# Editing an antibody against a UPF0033 domain protein

An arginine projects from a helix on the target, offering both a positive charge and a long hydrocarbon stem. Beside it lie a patch of leucines and a loop bearing a cysteine and a proline. The site belongs to a UPF0033 domain-containing protein from Alphaproteobacteria, and the binder is an antibody Fv.

Target sequence: MTESPDLRLDLRGLRCPLPVLRLEATLRAAAPGTRIELSTDDPLAKIDIPHAARQGGHECRCLIDGEVCVFEVTKAEGAP

Starting antibody: VH: QITLKESGPTLVKPTQTLTLTCTFSGFSLSTRHIAVSWIRQPPGKALEWLASIYYIDSKFYNPSLKSRLTVTKDTSKNQVVLTMTNMDPVDTATYYCARLDGLYFDYWGQGTLVTVSS VL: DIQMTQSPSSLSTSVGDRVTITCRASQDISNYLAWYQQKPGKAPKLLIYDASNLQSGVASRFSGSGSGTDFTFTISSLQPEDVATYFCQQDQKLPWTFGQGTKLEIK

Predicted starting complex, target first:
Amino acid sequence: MTESPDLRLDLRGLRCPLPVLRLEATLRAAAPGTRIELSTDDPLAKIDIPHAARQGGHECRCLIDGEVCVFEVTKAEGAP
Amino acid sequence: QITLKESGPTLVKPTQTLTLTCTFSGFSLSTRHIAVSWIRQPPGKALEWLASIYYIDSKFYNPSLKSRLTVTKDTSKNQVVLTMTNMDPVDTATYYCARLDGLYFDYWGQGTLVTVSS
Amino acid sequence: DIQMTQSPSSLSTSVGDRVTITCRASQDISNYLAWYQQKPGKAPKLLIYDASNLQSGVASRFSGSGSGTDFTFTISSLQPEDVATYFCQQDQKLPWTFGQGTKLEIK
């Protein structure tokens, strides 16, 4: 199933655009292949997080879909 | 060169509405990740965040003051305007505008002292 | 709201001394903490972001460490121009909140 993530981000309490901005900053600092598990309770971030990750070329999957959503974002190999 | 400058009245009577303008240069509020914020500092006290407005027009307000605050922007003029209603002597403070690059305040204006007195 | 408590509230020490200032958050803020320097009559200046990252153009004698709730700001060798008030700030959750500051003076 899922393995332990390399990084955990708690984005609960933040609202658009803050969750995406924090994810993007984390991805810029991470090595390729880094798995980031993040949680958000912003209705807009539930849509924006997968979109932003995929636009950056990264993998994103939803692990939990509820009041709090949990996503796993994996930094793409070869991404800066 | 990134600069921000606050302008507006320096003396306001209780119950009046304060309007402050932040005029900035060296960056655009249309740039991704950028916000402009208002922070105040009462004499001898901690800084208090008031409001932020992000490049996509998302607005955030300090909940303790939300009913009294409005922040707007004019991206073409490089301006952000703060309006604060029902001013009281406890609102006497230096008011700063500052740029957020994402989540931290990397450039600040020099501040303007607003005194609320009868 | 997340409360930020700094200690000490003031500090007087000698040029060349190591200065340590602490900041405690009322709840876990991960590493989402910044340190600012504010000289009298001037706006704050960002020194450190994300607890330990030195902002561009900031002298290397300044450093920060910590995560969770306890954070430390250090000046390795105090210089005369470092006389200022220093503030921490959390950006984990809205509203953004600041410590009350530590006033640093030279003996």

Antibody residues are marked HC (heavy chain) or LC (light chain), and unmarked residues are the target's. Numbering runs sequentially along each chain. Every structure and outcome here is computed, and none is measured in a laboratory. Each step is compared with the baseline, the best design up to that point.

## HC Tyr54→Phe / HC Leu103→Phe

HC Tyr54 lies against the target's Pro17, Leu18 and Leu21, while HC Leu103 touches Leu18 and the helix arginine, Arg22. What's the verdict on making both phenylalanine?

Favourable: predicted binding improves, and both edits enter the baseline. HC Phe54 gives up Leu21, HC Phe103 picks it up, and LC Gln92 adds a backbone hydrogen bond to Arg22. The ring at HC 103 may cover the helix better, though either edit could be responsible.

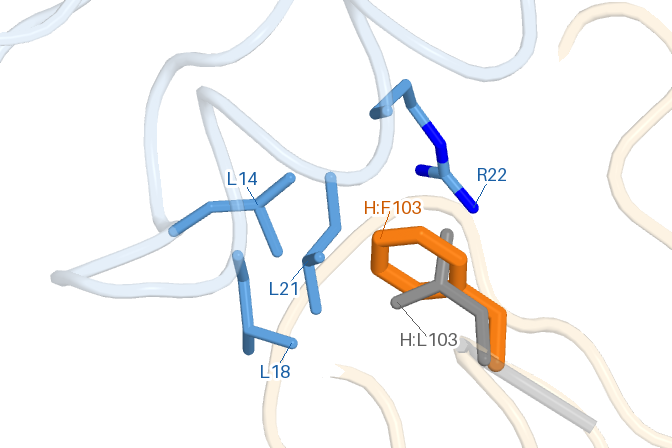
HC Leu103→Phe, old side chain in gray and new in orange, with target Leu14, Leu18, Leu21 and Arg22 in blue. These views use one predicted model apiece and draw its polar contacts as dashes; the description keeps to bonds found in a majority of the models.

## LC Gln92→Asp

LC Gln92 hydrogen-bonds to Arg22 and to the backbone of Asp10. Is the aspartate variant a stronger or weaker binder?

Neither: it is predicted to be about on par with the baseline, which stands. LC Asp92 loses both bonds, but LC Lys93 forms a salt bridge with Asp10 and bonds to the backbones of Asp10 and Arg12, plausibly compensating.

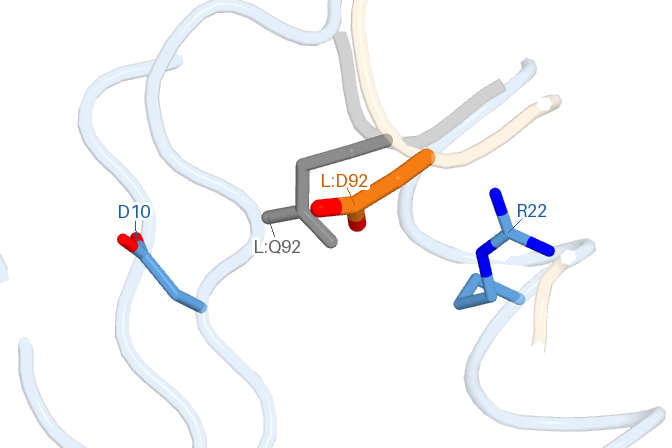
LC Gln92→Asp beside target Asp10 and Arg22.

## HC Phe60→Leu / HC Gly102→Glu

HC Phe60 covers Arg15, Pro17 and Leu18, whereas HC Gly102 only grazes Leu18. Are leucine and glutamate, respectively, likely to reinforce the interaction?

Yes, the prediction has it reinforced, and both are kept. HC Leu60 retains only Leu18, HC Glu102 forms a salt bridge with Arg28, and LC Leu94 settles onto Leu14 and Arg15. The gain could come from the new charge pair, the repacking around a smaller side chain, or both.

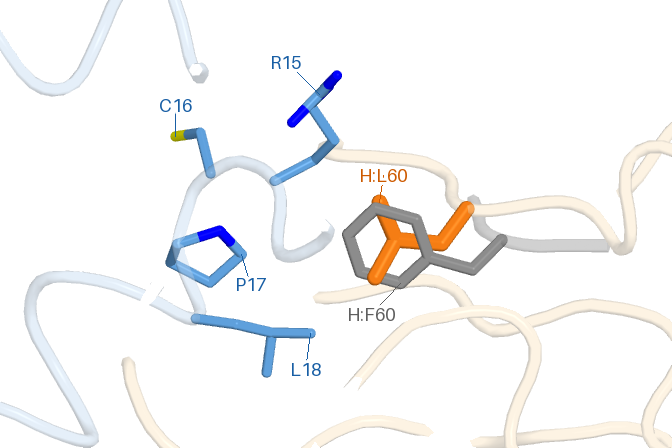
HC Phe60→Leu with target Arg15, Cys16, Pro17 and Leu18.

## HC Ala35→Gly / LC Gln92→Asp

HC Ala35 makes no lasting contact with the target, and LC Gln92 now bonds only to the Asp10 backbone. Do glycine and aspartate make the antibody bind better?

No, it is predicted to bind worse, so the pair is dropped. LC Asp92 forms a salt bridge with Arg22, but its bond to Asp10 goes and HC His33 leaves Leu21. Glycine might loosen the loop carrying that histidine, although this step cannot separate the edits.

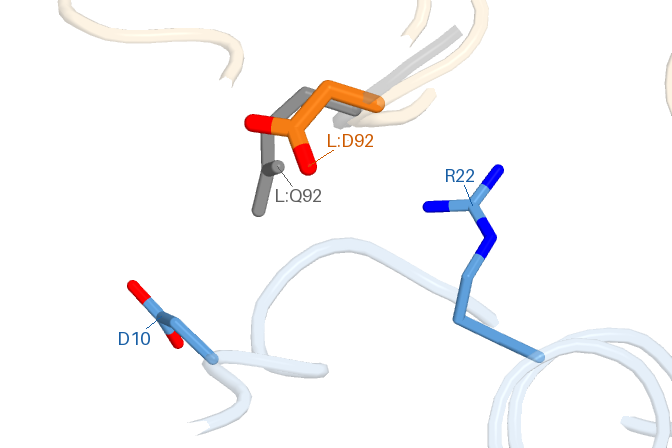
LC Gln92→Asp with target Asp10 and Arg22.

## LC Gln92→Asp, with HC Ala35 retained

LC Gln92 again starts out bonded to the Asp10 backbone. What's the verdict on aspartate alone in this baseline?

Unfavourable, with weaker computed binding, so glutamine stays. The aspartate merely brushes the target, while LC Lys93 again engages Asp10 and Arg12. The same edit is neutral before HC Leu60 and HC Glu102 arrive, so its cost seems to depend on context, in a way the contacts do not explain.

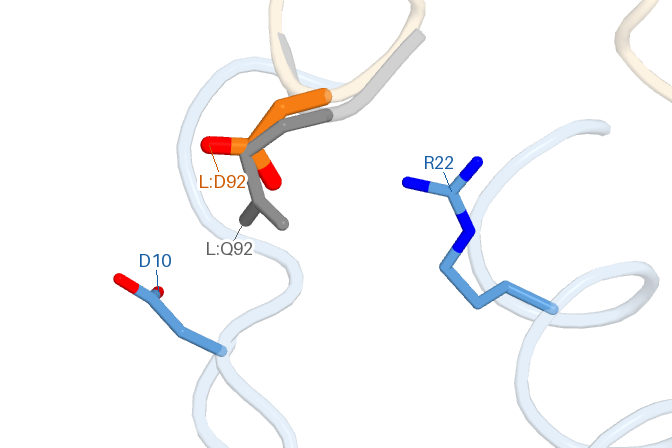
Target Asp10 and Arg22 around LC Gln92→Asp.

## HC Leu60→Gln / HC Phe103→Val

HC Leu60 rests on Leu18, and HC Phe103 spans Leu18, Leu21 and Arg22. Is the variant with glutamine and valine stronger or weaker than the baseline?

Far weaker, by prediction, and it is discarded. HC Gln60 hydrogen-bonds to the backbones of Arg15 and Cys16, while HC Val103 scarcely reaches the helix. Both positions stop covering Leu18, a loss that the new polar bonds apparently cannot repay.

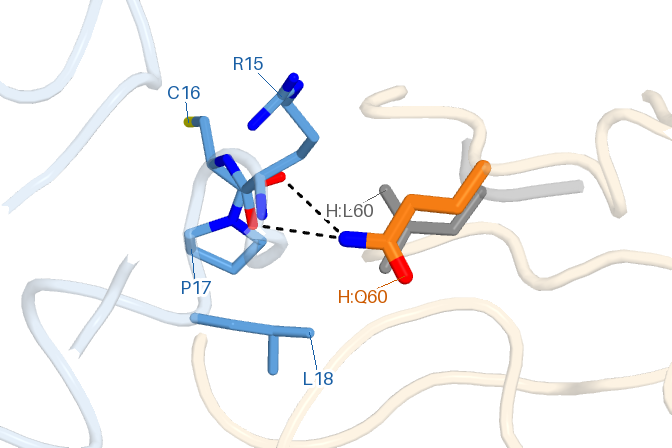
HC Leu60→Gln near target Arg15, Cys16, Pro17 and Leu18.

## LC Lys93→Trp

LC Lys93 sits against Gly13 in the target's loop. Is tryptophan likely to reinforce the interaction?

No, it is expected to undermine it severely, and lysine remains. The tryptophan loses Gly13 and only skims Asp10 and Arg12. Its broad, rigid ring probably finds no room to nestle against the loop.

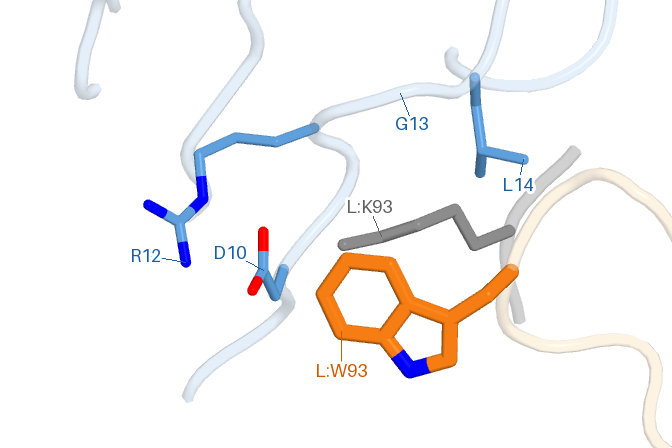
LC Lys93→Trp beside target Asp10, Arg12, Gly13 and Leu14.

## LC Tyr32→Asp / LC Leu94→His

LC Tyr32 leans on Arg22. LC Leu94 touches Leu14, Arg15 and Leu18 and shares a backbone-to-backbone hydrogen bond with Gly13. Do aspartate and histidine improve binding?

No, modelled binding is much worse, and neither is kept. LC Asp32 gains a salt bridge with Arg22, while LC His94 holds Leu14 and Leu18 but loses Arg15 and Gly13. A poorer fit to the loop may be the cause, or charge may be an inadequate substitute for a ring against the arginine.

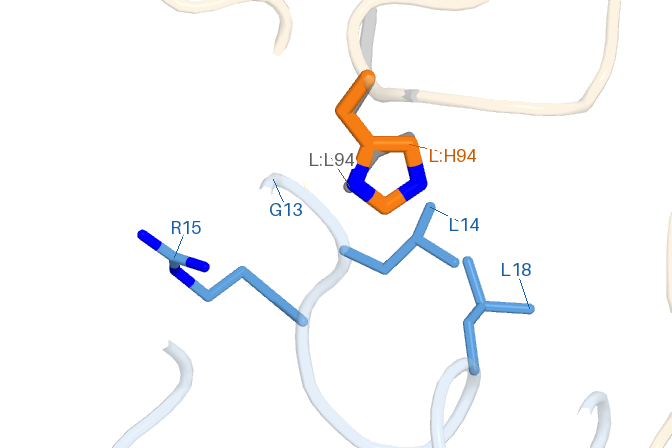
LC Leu94→His with target Gly13, Leu14, Arg15 and Leu18.

## HC Phe103→Leu / LC Leu94→Asn

HC Phe103 on the helix and LC Leu94 on the loop both reach Leu18. What's the verdict on replacing them with leucine and asparagine?

Very unfavourable: predicted binding falls sharply, and the baseline holds. HC Leu103 keeps only Arg22, and LC Asn94 makes just glancing contacts. Stripping two hydrophobic partners from Leu18 at once is a likely reason.

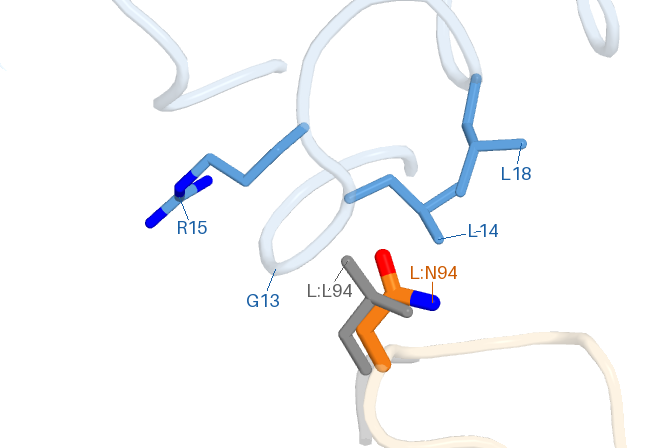
LC Leu94→Asn near target Gly13, Leu14, Arg15 and Leu18.

## HC Ser58→Leu / LC Leu94→Gln

HC Ser58 hydrogen-bonds to the Cys16 backbone, and LC Leu94 lies against Leu14, Arg15 and Leu18. Do leucine and glutamine give a stronger or weaker binder?

Much weaker, as computed, so both are set aside. HC Leu58 touches Cys16 and Pro17 but lacks serine's hydrogen bond. LC Gln94 keeps most contacts, trading packing against Arg15 for a bond to its backbone. The lost hydroxyl or a polar amide among leucines could each be costly.

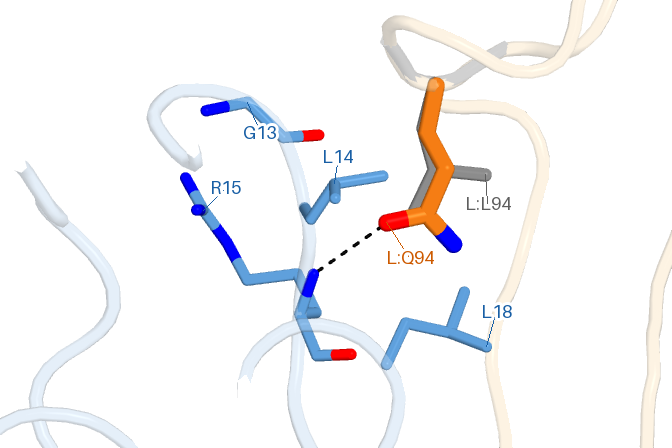
LC Leu94→Gln beside target Gly13, Leu14, Arg15 and Leu18.

## HC Phe103→Ser

The ring of HC Phe103 lies across Leu18, Leu21 and Arg22. Is serine likely to reinforce the interaction?

No, the modelled interaction is undermined, and phenylalanine stays. Serine hydrogen-bonds to Arg22 but abandons both leucines. As a lone edit, it offers direct support for the idea that this position needs hydrophobic bulk.

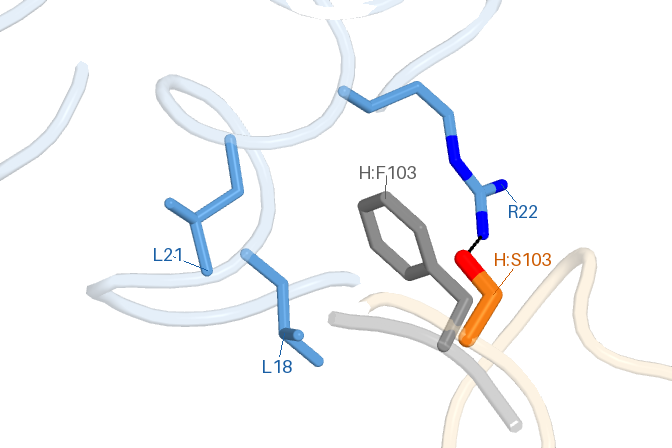
HC Phe103→Ser with target Leu18, Leu21 and Arg22.

## HC Glu102→Gly / LC Lys93→Ser

HC Glu102 pairs with Arg28, and LC Lys93 touches Gly13. Does switching to glycine and serine help binding?

No, predicted binding stays about the same, and the baseline is retained. The salt bridge disappears, LC Ser93 still meets Gly13, and HC Phe103 gains Leu14. Neither charge looks essential, though the edits could be offsetting each other.

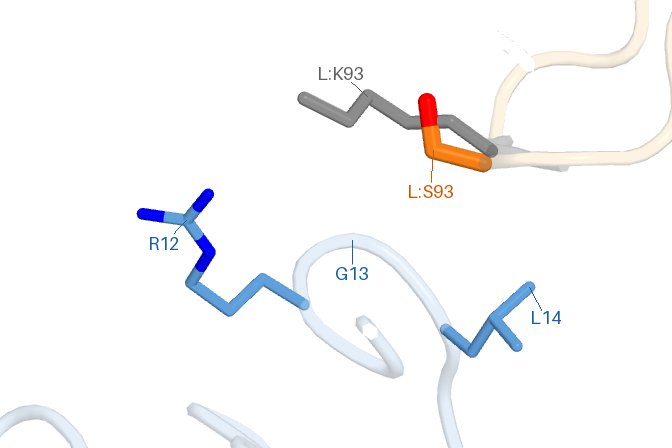
LC Lys93→Ser near target Arg12, Gly13 and Leu14.

## HC Tyr55→Trp

In this baseline, HC Tyr55 has no stable hold on the target. What's the verdict on tryptophan?

Neutral. Computed binding is essentially unchanged, and tyrosine stays. The larger ring reaches Pro17 and Leu21, and HC Phe54 picks up Leu18. These target residues already have partners, so extra coverage may add little.

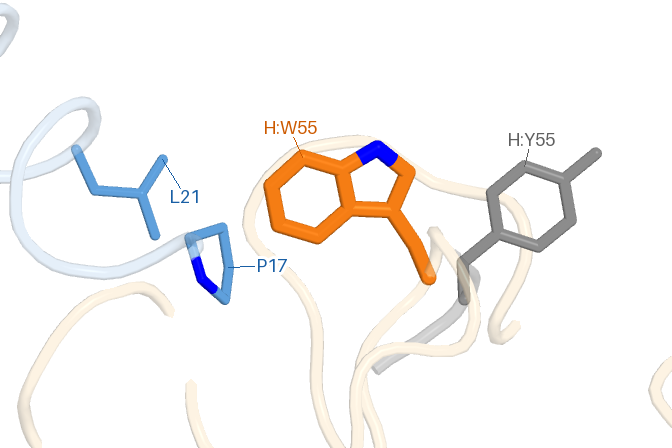
HC Tyr55→Trp beside target Pro17 and Leu21.

## HC Ser30→Thr

HC Ser30, in the first heavy-chain binding loop, has no regular partner on the target. Is the threonine variant stronger or weaker?

Neither: it is predicted to be roughly level, and is not adopted. Threonine also stays clear of the target, so its extra methyl group presumably has nothing to act on.

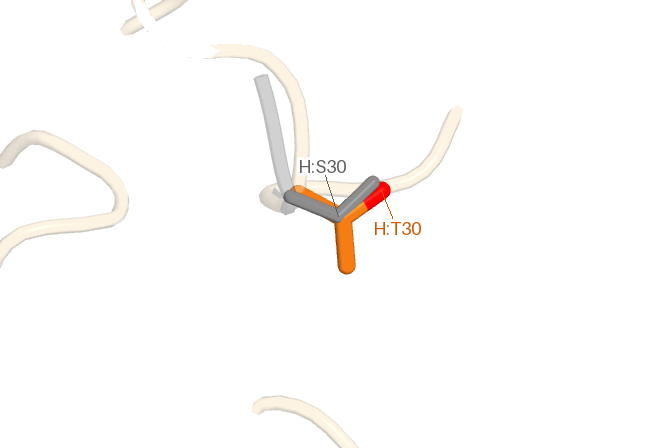
HC Ser30→Thr, with no target residue close enough to draw.

## HC Tyr104→Leu

HC Tyr104 follows HC Phe103 in the third heavy-chain binding loop, without engaging the target. Is leucine likely to reinforce the interaction?

Yes, it is predicted to, and the edit joins the baseline. HC Leu104 makes no lasting contact either, but HC Phe103 now extends to Leu14. The benefit may be indirect, through the loop's shape. That same contact appears in an earlier neutral step, however, so it is at best a partial explanation.

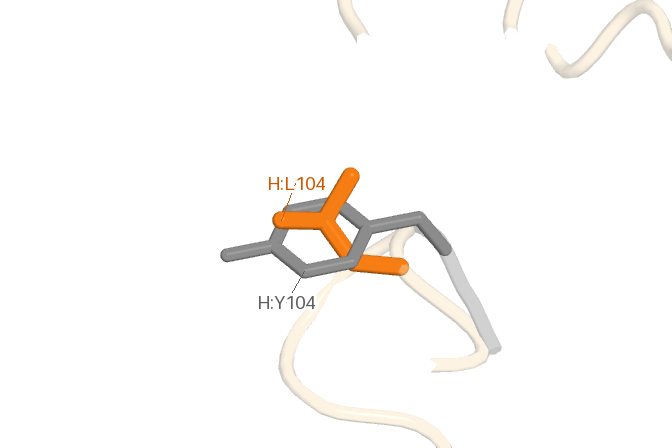
HC Tyr104→Leu, with no target residue near enough to show.

## HC Arg32→Asn / HC Phe103→Glu

HC Arg32 forms a salt bridge with Glu24, and HC Phe103 covers Leu14, Leu18, Leu21 and Arg22. Do asparagine and glutamate make for better binding?

No, predicted binding is far worse, and both are dropped. HC Glu103 pairs with Arg22 and keeps Leu18, but loses the other leucines. The Glu24 bridge also goes, as does the bond from HC Ser58 to Cys16. A charge in the hydrophobic patch and the broken bridge may both contribute.

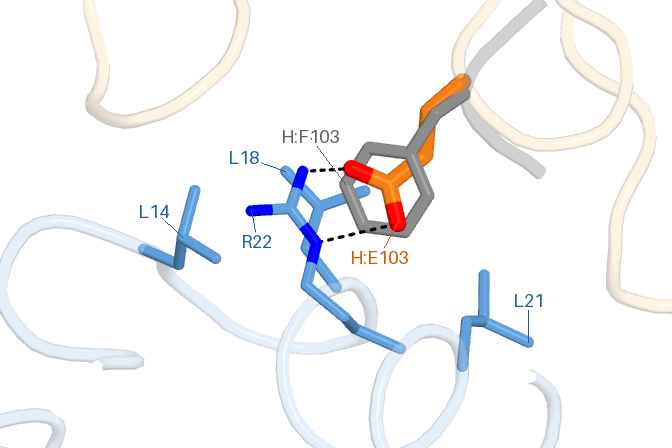
HC Phe103→Glu with target Leu14, Leu18, Leu21 and Arg22.

## Which edits are carried through?

The best design combines HC Tyr54→Phe / HC Phe60→Leu / HC Gly102→Glu / HC Leu103→Phe / HC Tyr104→Leu with the original light chain. It is predicted to bind far better than the starting antibody, through a confidently modelled interface.

Final antibody: VH: QITLKESGPTLVKPTQTLTLTCTFSGFSLSTRHIAVSWIRQPPGKALEWLASIFYIDSKLYNPSLKSRLTVTKDTSKNQVVLTMTNMDPVDTATYYCARLDEFLFDYWGQGTLVTVSS VL: DIQMTQSPSSLSTSVGDRVTITCRASQDISNYLAWYQQKPGKAPKLLIYDASNLQSGVASRFSGSGSGTDFTFTISSLQPEDVATYFCQQDQKLPWTFGQGTKLEIK

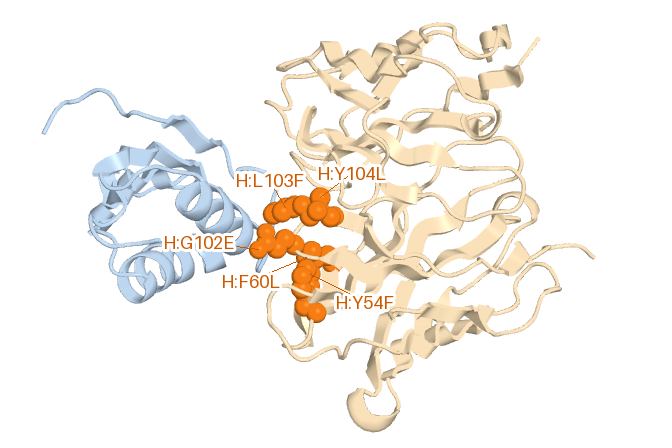
The whole final complex, target in pale blue and antibody in pale orange, with side chains that differ from the start as orange spheres.

## What does this target want from a binder?

The predictions favour hydrophobic cover centred on Leu18. HC Phe103 spans the leucine patch, supported by HC Leu60, LC Leu94 and LC Trp96, with HC His33 on Leu21 and HC Phe54 on Pro17.

Around that core, the favoured design holds Arg22 with the ring of LC Tyr32 and the charge of LC Asp91. Uncharged polar side chains, HC Ser58 and LC Gln92, bond to the target's backbone. HC Arg32 pairs with Glu24, while the bridge from HC Glu102 to Arg28 appears dispensable.

The predictions argue against small or polar residues at HC 103, tryptophan at LC 93 and aspartate at LC 92. Polar replacements for LC Leu94 also fare badly, although each comes with a second edit. Where an edit at HC 103 trades leucine cover for a hydrogen bond or salt bridge, modelled binding falls.